Target, large ribosomal subunit protein uL18 from Mycoplasmoides genitalium: MTRNDKRRIRHKRIVKKIRLTNLNNRVVLIVIKSLKNISVQAWDFSKNVVLTSSSSLQLKLKNGNKENAKLVGMDIATKLIKLNQKDVVFDTGGSKYHGRIAALAEGARAKGLNF

Starting nanobody: QVQLVESGGGLVQAGDSLRLSCAASGRTSNVYATAWFRQAPGKEREFVAAILRYSGYPYYADSVRGRFTISKDNAKNTVNLRMNSLKSEDTAIYYCAAYEIGDNDNSNLGKLITYWGQGTQVTVSS

Computed backbone of the complex, before any changes:
Amino acid sequence: MTRNDKRRIRHKRIVKKIRLTNLNNRVVLIVIKSLKNISVQAWDFSKNVVLTSSSSLQLKLKNGNKENAKLVGMDIATKLIKLNQKDVVFDTGGSKYHGRIAALAEGARAKGLNF
Amino acid sequence: QVQLVESGGGLVQAGDSLRLSCAASGRTSNVYATAWFRQAPGKEREFVAAILRYSGYPYYADSVRGRFTISKDNAKNTVNLRMNSLKSEDTAIYYCAAYEIGDNDNSNLGKLITYWGQGTQVTVSS
Repeated sequence: MTRNDKRRIRHKRIVKKIRLTNLNNRVVLIVIKSLKNISVQAWDFSKNVVLTSSSSLQLKLKNGNKENAKLVGMDIATKLIKLNQKDVVFDTGGSKYHGRIAALAEGARAKGLNF
Repeated sequence: QVQLVESGGGLVQAGDSLRLSCAASGRTSNVYATAWFRQAPGKEREFVAAILRYSGYPYYADSVRGRFTISKDNAKNTVNLRMNSLKSEDTAIYYCAAYEIGDNDNSNLGKLITYWGQGTQVTVSS
């Protein structure tokens, strides 16, 4: 079994799990990263809006490293809890669930988001 | 800068299937998601389904879950909505929408820019 085969199996598992748990038009967290920064938007497709967002740039952090990604995750979660949005879908866009993305997810869960 | 053209609407009987297509053209490089909305006479436009460009993960309104399937065809640059087990309450004008996401390297994450197609009529008779 090649590394590409293992990645494809892992991706299929993630997509299936998201599909099974995405009920009642839950808010979707979309993570966007670059070399300099990391950001997240909370999308509500049923209302055709971005409910709220956070980023390393919005928080005036020096960069989008793992520690700062965790802070971004905590911030988006705090904002969403105030909007009474606890159950969300976390979408990595097919990227590996590690590094800065995993740190952001860890921060969001630590502040009470369920996904 | 993004043009959307819906096709595939028509008159069908309850229980039938129908396939809608949304063809996108223009500057589509920043389109992150495509969705279908519908509007019945006298009602507000409501969400039907959406698909994320990169992951292909679908989202559905509760009223269509299990009956409708959204999918993408990257070779044709289209997003399709297969509608099975159609009911009279599915009668509506169906609109395709495309969502752009802004630059993540400025203090304004950008605004959600939405492009709409002209709509295609779906009529389900009993």

The site spans a strand surface bearing Ile30, Ile32, Trp43 and Asp91, the adjacent helical Phe45, and neighbouring loops. Numbering is sequential along each chain. All complexes are modelled, and all binding outcomes are predictions drawn from them. Each step mutates the binder and is compared with the parent, the best design so far.

The first step takes CDR3 serine 107 to tyrosine and threonine 114 to valine. The original residues graze target Gln58 and Asn48, respectively. Should both mutations be made, recognition is predicted to deteriorate sharply. No reliable pose emerges, and such faint original contacts do not explain why.

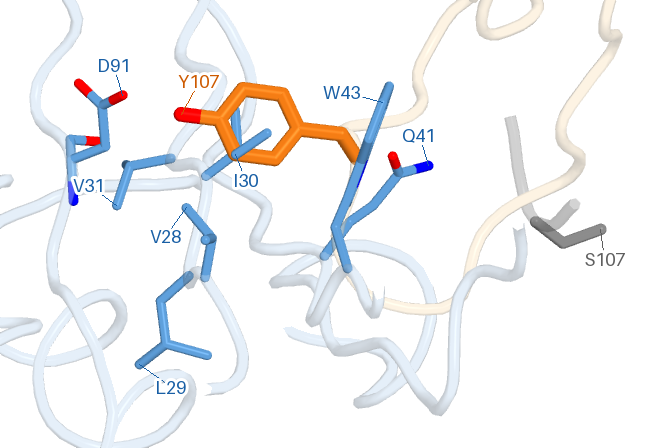
Serine 107 to tyrosine, overlaid on the earlier pose with target Gln41 and Trp43 (old side chain gray, new orange, target blue). Here and below, any dashes link polar atoms that lie close in one sampled model; a bond that most other predictions lack is treated as absent in the text.

Next, CDR2 tyrosine 57 goes to serine and CDR3 isoleucine 101 to proline. Tyr57 brushes target Leu20, while Ile101 lies against target Ile32 and Trp43. The prediction places this pair far below the parent. The complex cannot be modelled with confidence, and neither mutation can be singled out.

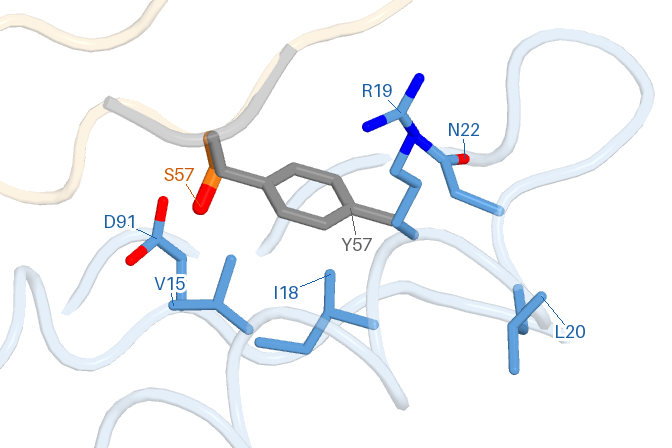
Tyrosine 57 to serine, overlaid on the earlier pose with target Arg19 and Leu20.

In CDR1, alanine 33 to serine alters a residue resting on target Phe45. The mutation severely compromises predicted affinity. No dependable pose is found; plausibly, a hydroxyl is costly to bury against an aromatic ring.

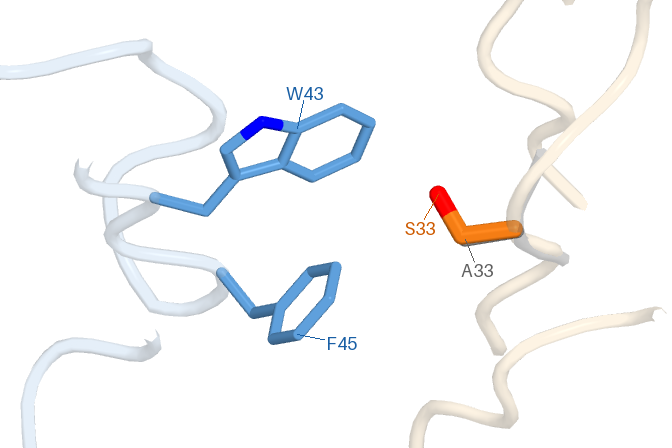
Alanine 33 to serine, overlaid on the earlier pose with target Trp43 and Phe45.

Consider CDR2 tyrosine 54 to proline with CDR3 asparagine 106 to leucine. Tyr54 skims target Gly93, and Asn106 has no stable partner. Expected affinity is lowered. The pose is uncertain, leaving no contacts to account for the loss.

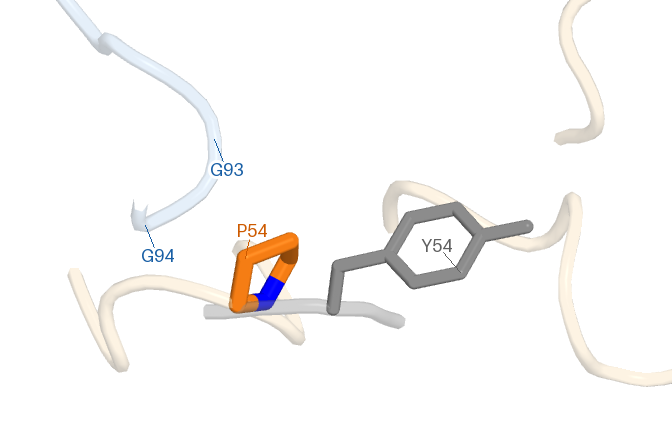
Tyrosine 54 to proline, with target Gly93 and Gly94.

Another step combines tyrosine 57 to phenylalanine with CDR3 asparagine 104 to proline. Tyr57 lightly meets target Leu20, and Asn104 target Ile32 and Ser39. The variant's computed affinity appears higher, and it becomes the parent. Phe57 only brushes target Leu23 and Val89, but Pro104 settles against Ile32, Lys33 and Asn37. Hydrogen bonds form from binder Tyr32 to the target Gly93 backbone and from the binder Leu109 backbone to target Gln41. Proline may steady the loop while adding nonpolar contact, although this step cannot apportion credit.

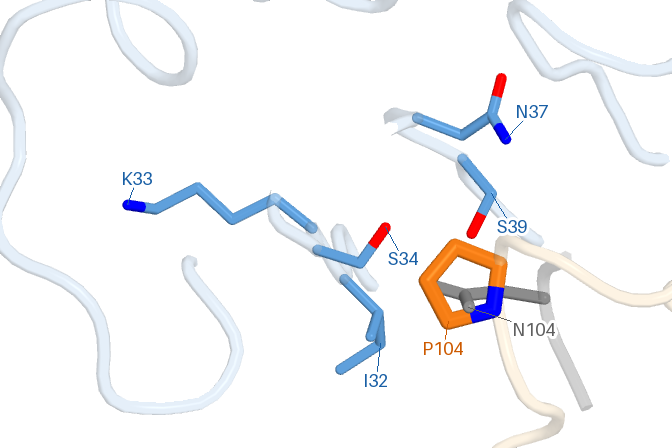
Asparagine 104 to proline, with target Ile32, Lys33 and Asn37.

Phenylalanine 57 to tyrosine is then paired with CDR3 aspartate 105 to glutamate. Phe57 grazes target Leu23 and Val89; Asp105 hydrogen-bonds to target Ser34 and Asn37 and contacts Lys36. With both mutations, modelled recognition continues essentially unaltered, and the parent stays. Tyr57 rests on Val89 and Glu105 keeps both hydrogen bonds, suggesting that either acid can serve. Binder Tyr32 loses its bonds to target Asp91 and Gly93.

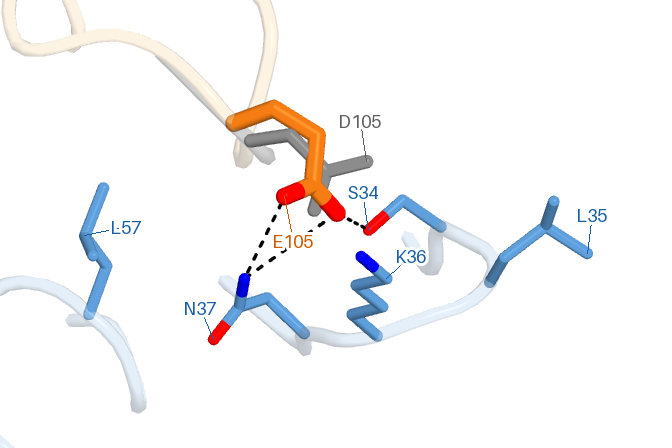
Aspartate 105 to glutamate, with target Ser34, Lys36 and Asn37.

CDR3 tyrosine 99 to phenylalanine removes a hydroxyl from a residue that contacts target Trp43 and Phe45 and hydrogen-bonds to Asn48. The prediction puts this variant above the parent, and Phe99 is carried forward. The ring keeps its aromatic partners but gives up the Asn48 bond. Binder Ala33 gains contact with Trp43 and the binder Gly102 backbone bonds to target Gln41, although binder Tyr32 loses its bonds to Asp91 and Gly93. A wholly nonpolar ring probably seats better on this patch.

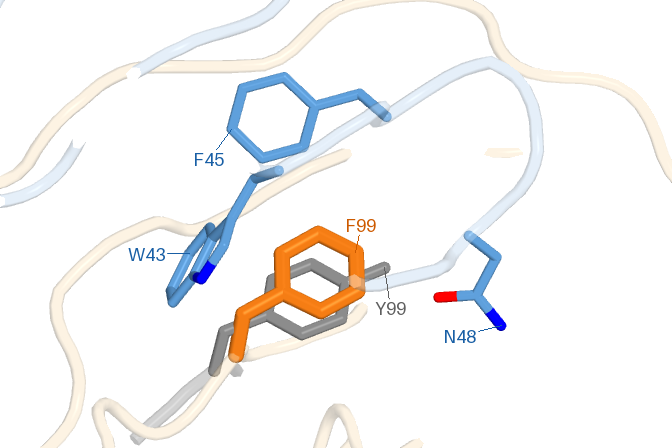
Tyrosine 99 to phenylalanine, with target Trp43, Phe45 and Asn48.

CDR2 tyrosine 59 to valine accompanies CDR3 leucine 112 to tryptophan. Tyr59 covers target Val28, Phe45 and Val89, and Leu112 covers target Trp43, Asn48, Val49 and Val50. Together the mutations compromise predicted affinity. Val59 reaches only Phe45, Trp112 loses Asn48, and binder Gly102 no longer bonds to Gln41. Shorter reach at 59, excess bulk at 112, or both may be responsible.

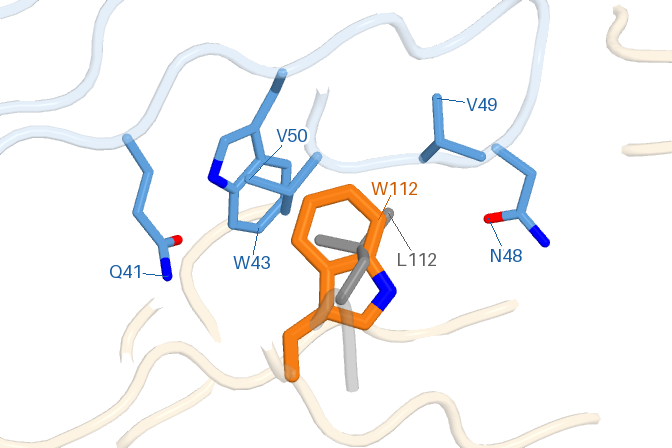
Leucine 112 to tryptophan, with target Trp43, Val49 and Val50.

Consider proline 104 to tryptophan, where the proline nestles against target Ile32, Lys33, Ser34 and Asn37. Relative to the parent, modelled affinity is greatly lowered. Trp104 keeps Ile32 but otherwise lies on Ser39, Gln41 and Ser55, while binder Tyr32, Ala33 and Tyr59 each lose contact with part of the site. The large ring seems not to fit the proline's niche and to displace the binder.

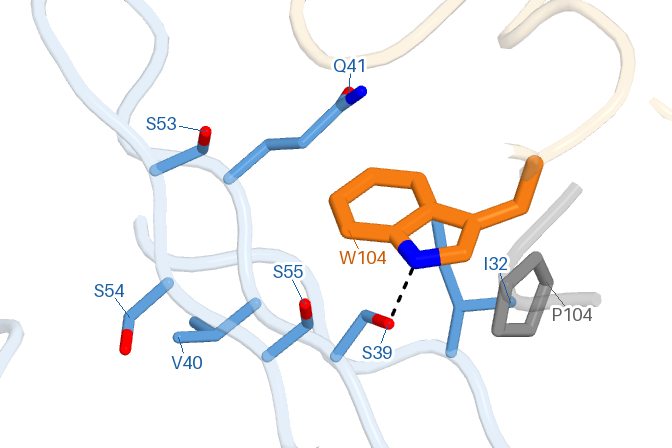
Proline 104 to tryptophan, with the old binder overlaid on the new pose beside target Ile32, Ser39, Gln41 and Ser55.

Within CDR3, glycine 110 and leucine 112 each go to tyrosine. Gly110 skims target Val50 and Ser53, and Leu112 sits on the Trp43 and Val50 patch. Affinity appears lower in the model. Tyr110 makes only glancing contact with Ser53 and Gln58, Tyr112 loses Asn48 and Val49, and binder Gly102 again loses its Gln41 bond. Leucine may fit better than an aromatic ring, though both replacements at 112 come with a second mutation.

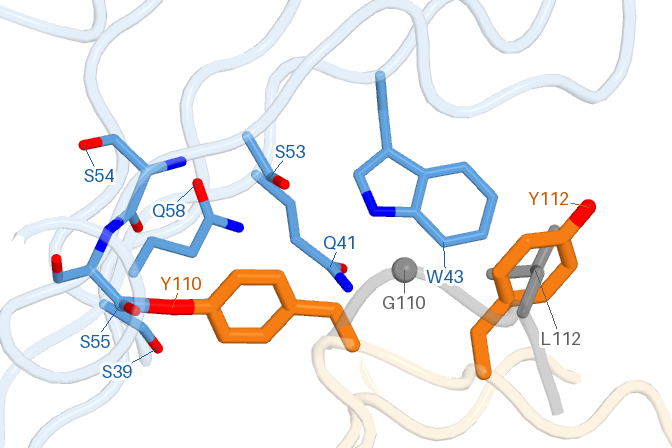
Leucine 112 and glycine 110 to tyrosine, with the old binder overlaid on the new pose beside target Trp43, Ser53 and Gln58.

Phenylalanine 57 to tyrosine is now made alone, at a residue in slight contact with target Val89. Should the hydroxyl be restored, recognition is expected to remain about the same, so Phe57 stays. Tyr57 merely brushes target Lys17 and Thr21. This indifference suggests that Pro104 supplied the gain when it arrived with Phe57.

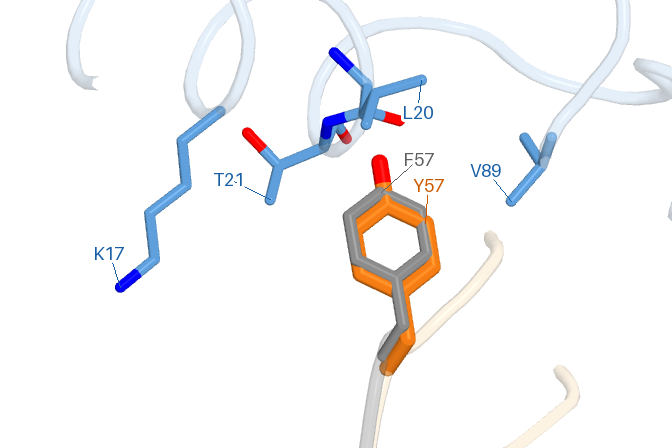
Phenylalanine 57 to tyrosine, with target Lys17, Thr21 and Val89.

CDR1 tyrosine 32 to arginine comes with isoleucine 101 to proline. Tyr32 contacts target Ile32 and Gly93, and Ile101 contacts target Ile30, Ile32 and Trp43. The prediction places the variant far above the parent, and both mutations are kept. Arg32 lies along Ile30, Trp43 and Gly93, forms a salt bridge with Asp91, and hydrogen-bonds to the backbone of Val31 and Asp91. Pro101 retains the isoleucine's partners, and binder Tyr59 gains a bond to the target Arg26 backbone. The new charge pairing is a likely contributor, but is not isolated. Evidently proline is acceptable at 101 in this setting, despite its earlier showing alongside Ser57.

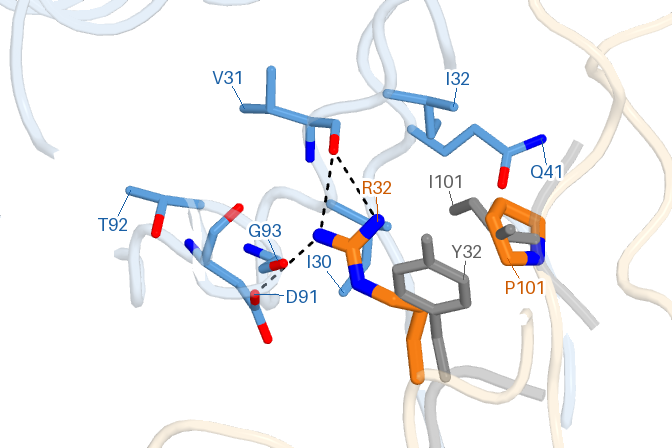
Tyrosine 32 to arginine and isoleucine 101 to proline, with target Ile30, Val31, Ile32 and Asp91.

Arginine 32 to tyrosine is combined with leucine 112 to proline. Arg32 pairs with target Asp91, while Leu112 spans target Trp43, Asn48, Val49 and Val50. These mutations heavily compromise computed affinity. Tyr32 retains only Ile30, Pro112 only Trp43 and Val50, and several CDR2 contacts lapse. Both the missing salt bridge and the reduced nonpolar cover could contribute.

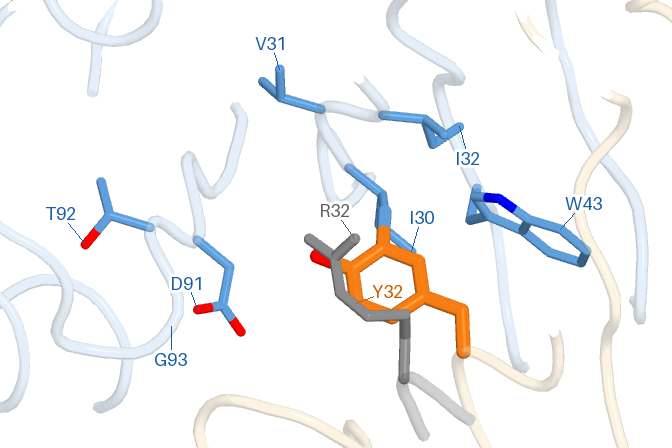
Arginine 32 to tyrosine, with target Ile30, Trp43 and Asp91.

Consider arginine 32 to glutamate with phenylalanine 99 to tyrosine. Arg32 bridges to target Asp91, and Phe99 rests on target Trp43, Phe45 and Asn48. Predicted affinity is much lowered. Glu32 puts a negative charge beside Asp91, and Tyr99 regains its Asn48 hydrogen bond. Repulsion is a probable cause, compounded by undoing the favourable mutation at 99.

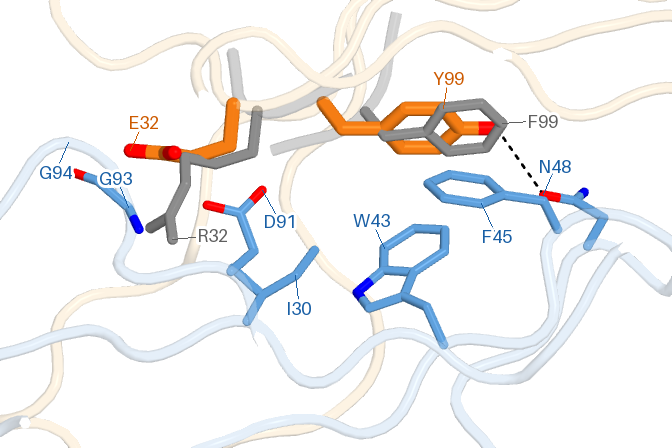
Arginine 32 to glutamate and phenylalanine 99 to tyrosine, with target Trp43, Phe45, Asn48 and Asp91.

Phenylalanine 57 to glutamine is joined by CDR3 glycine 102 to leucine. In this parent Phe57 rests on target Val89, and Gly102 grazes target Ile32 and Gln41. The variant's modelled affinity appears lower. Gln57 finds no stable partner, Leu102 only skims Gln41, and binder Tyr59 loses its bond to Arg26. Losing the ring or crowding the loop could each explain this.

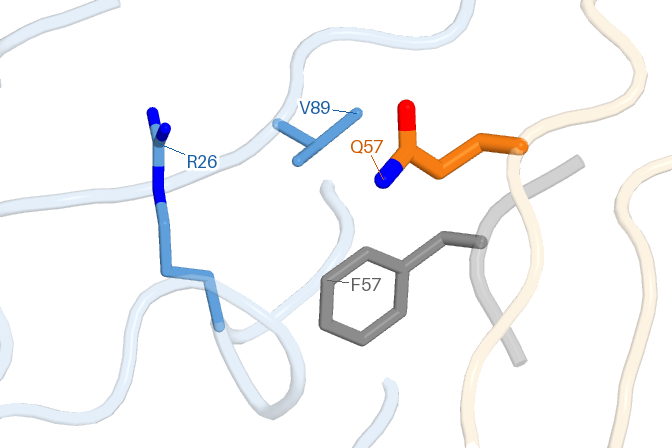
Phenylalanine 57 to glutamine, with target Arg26 and Val89.

The best design carries Arg32, Phe57, Phe99, Pro101 and Pro104. Its interface is confidently modelled, and it is predicted to bind far better than the starting nanobody.

Final sequence: QVQLVESGGGLVQAGDSLRLSCAASGRTSNVRATAWFRQAPGKEREFVAAILRYSGFPYYADSVRGRFTISKDNAKNTVNLRMNSLKSEDTAIYYCAAFEPGDPDNSNLGKLITYWGQGTQVTVSS

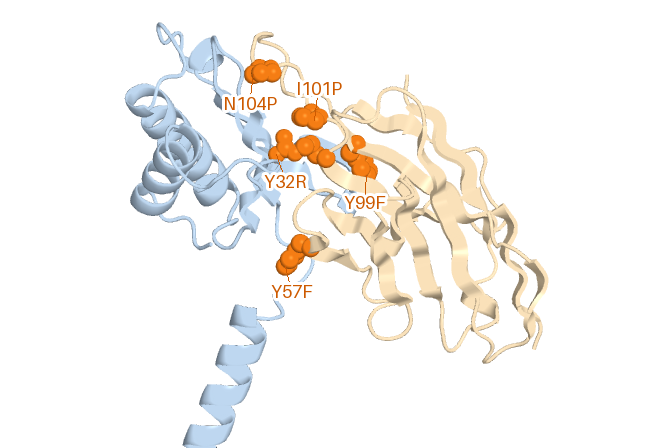
The whole final complex, with the target pale blue, the binder pale orange and side chains differing from the start as orange spheres.

The predictions favour close nonpolar cover of target Trp43 and Phe45, supplied by a small alanine at binder position 33, phenylalanine at 99 and leucine at 112, with Tyr59 alongside. They favour arginine at 32, facing target Asp91, and compact prolines at 101 and 104 against target Ile32. Position 57 accepts phenylalanine or tyrosine, and either acid at 105 can bond to target Ser34 and Asn37. They disfavour hydroxyls at 33 and 99 and tryptophan at 104. On the weaker evidence of paired mutations, they also disfavour negative charge at 32, aromatics or proline at 112, small or polar non-aromatic residues at 57, and bulk in place of Gly102 or Gly110.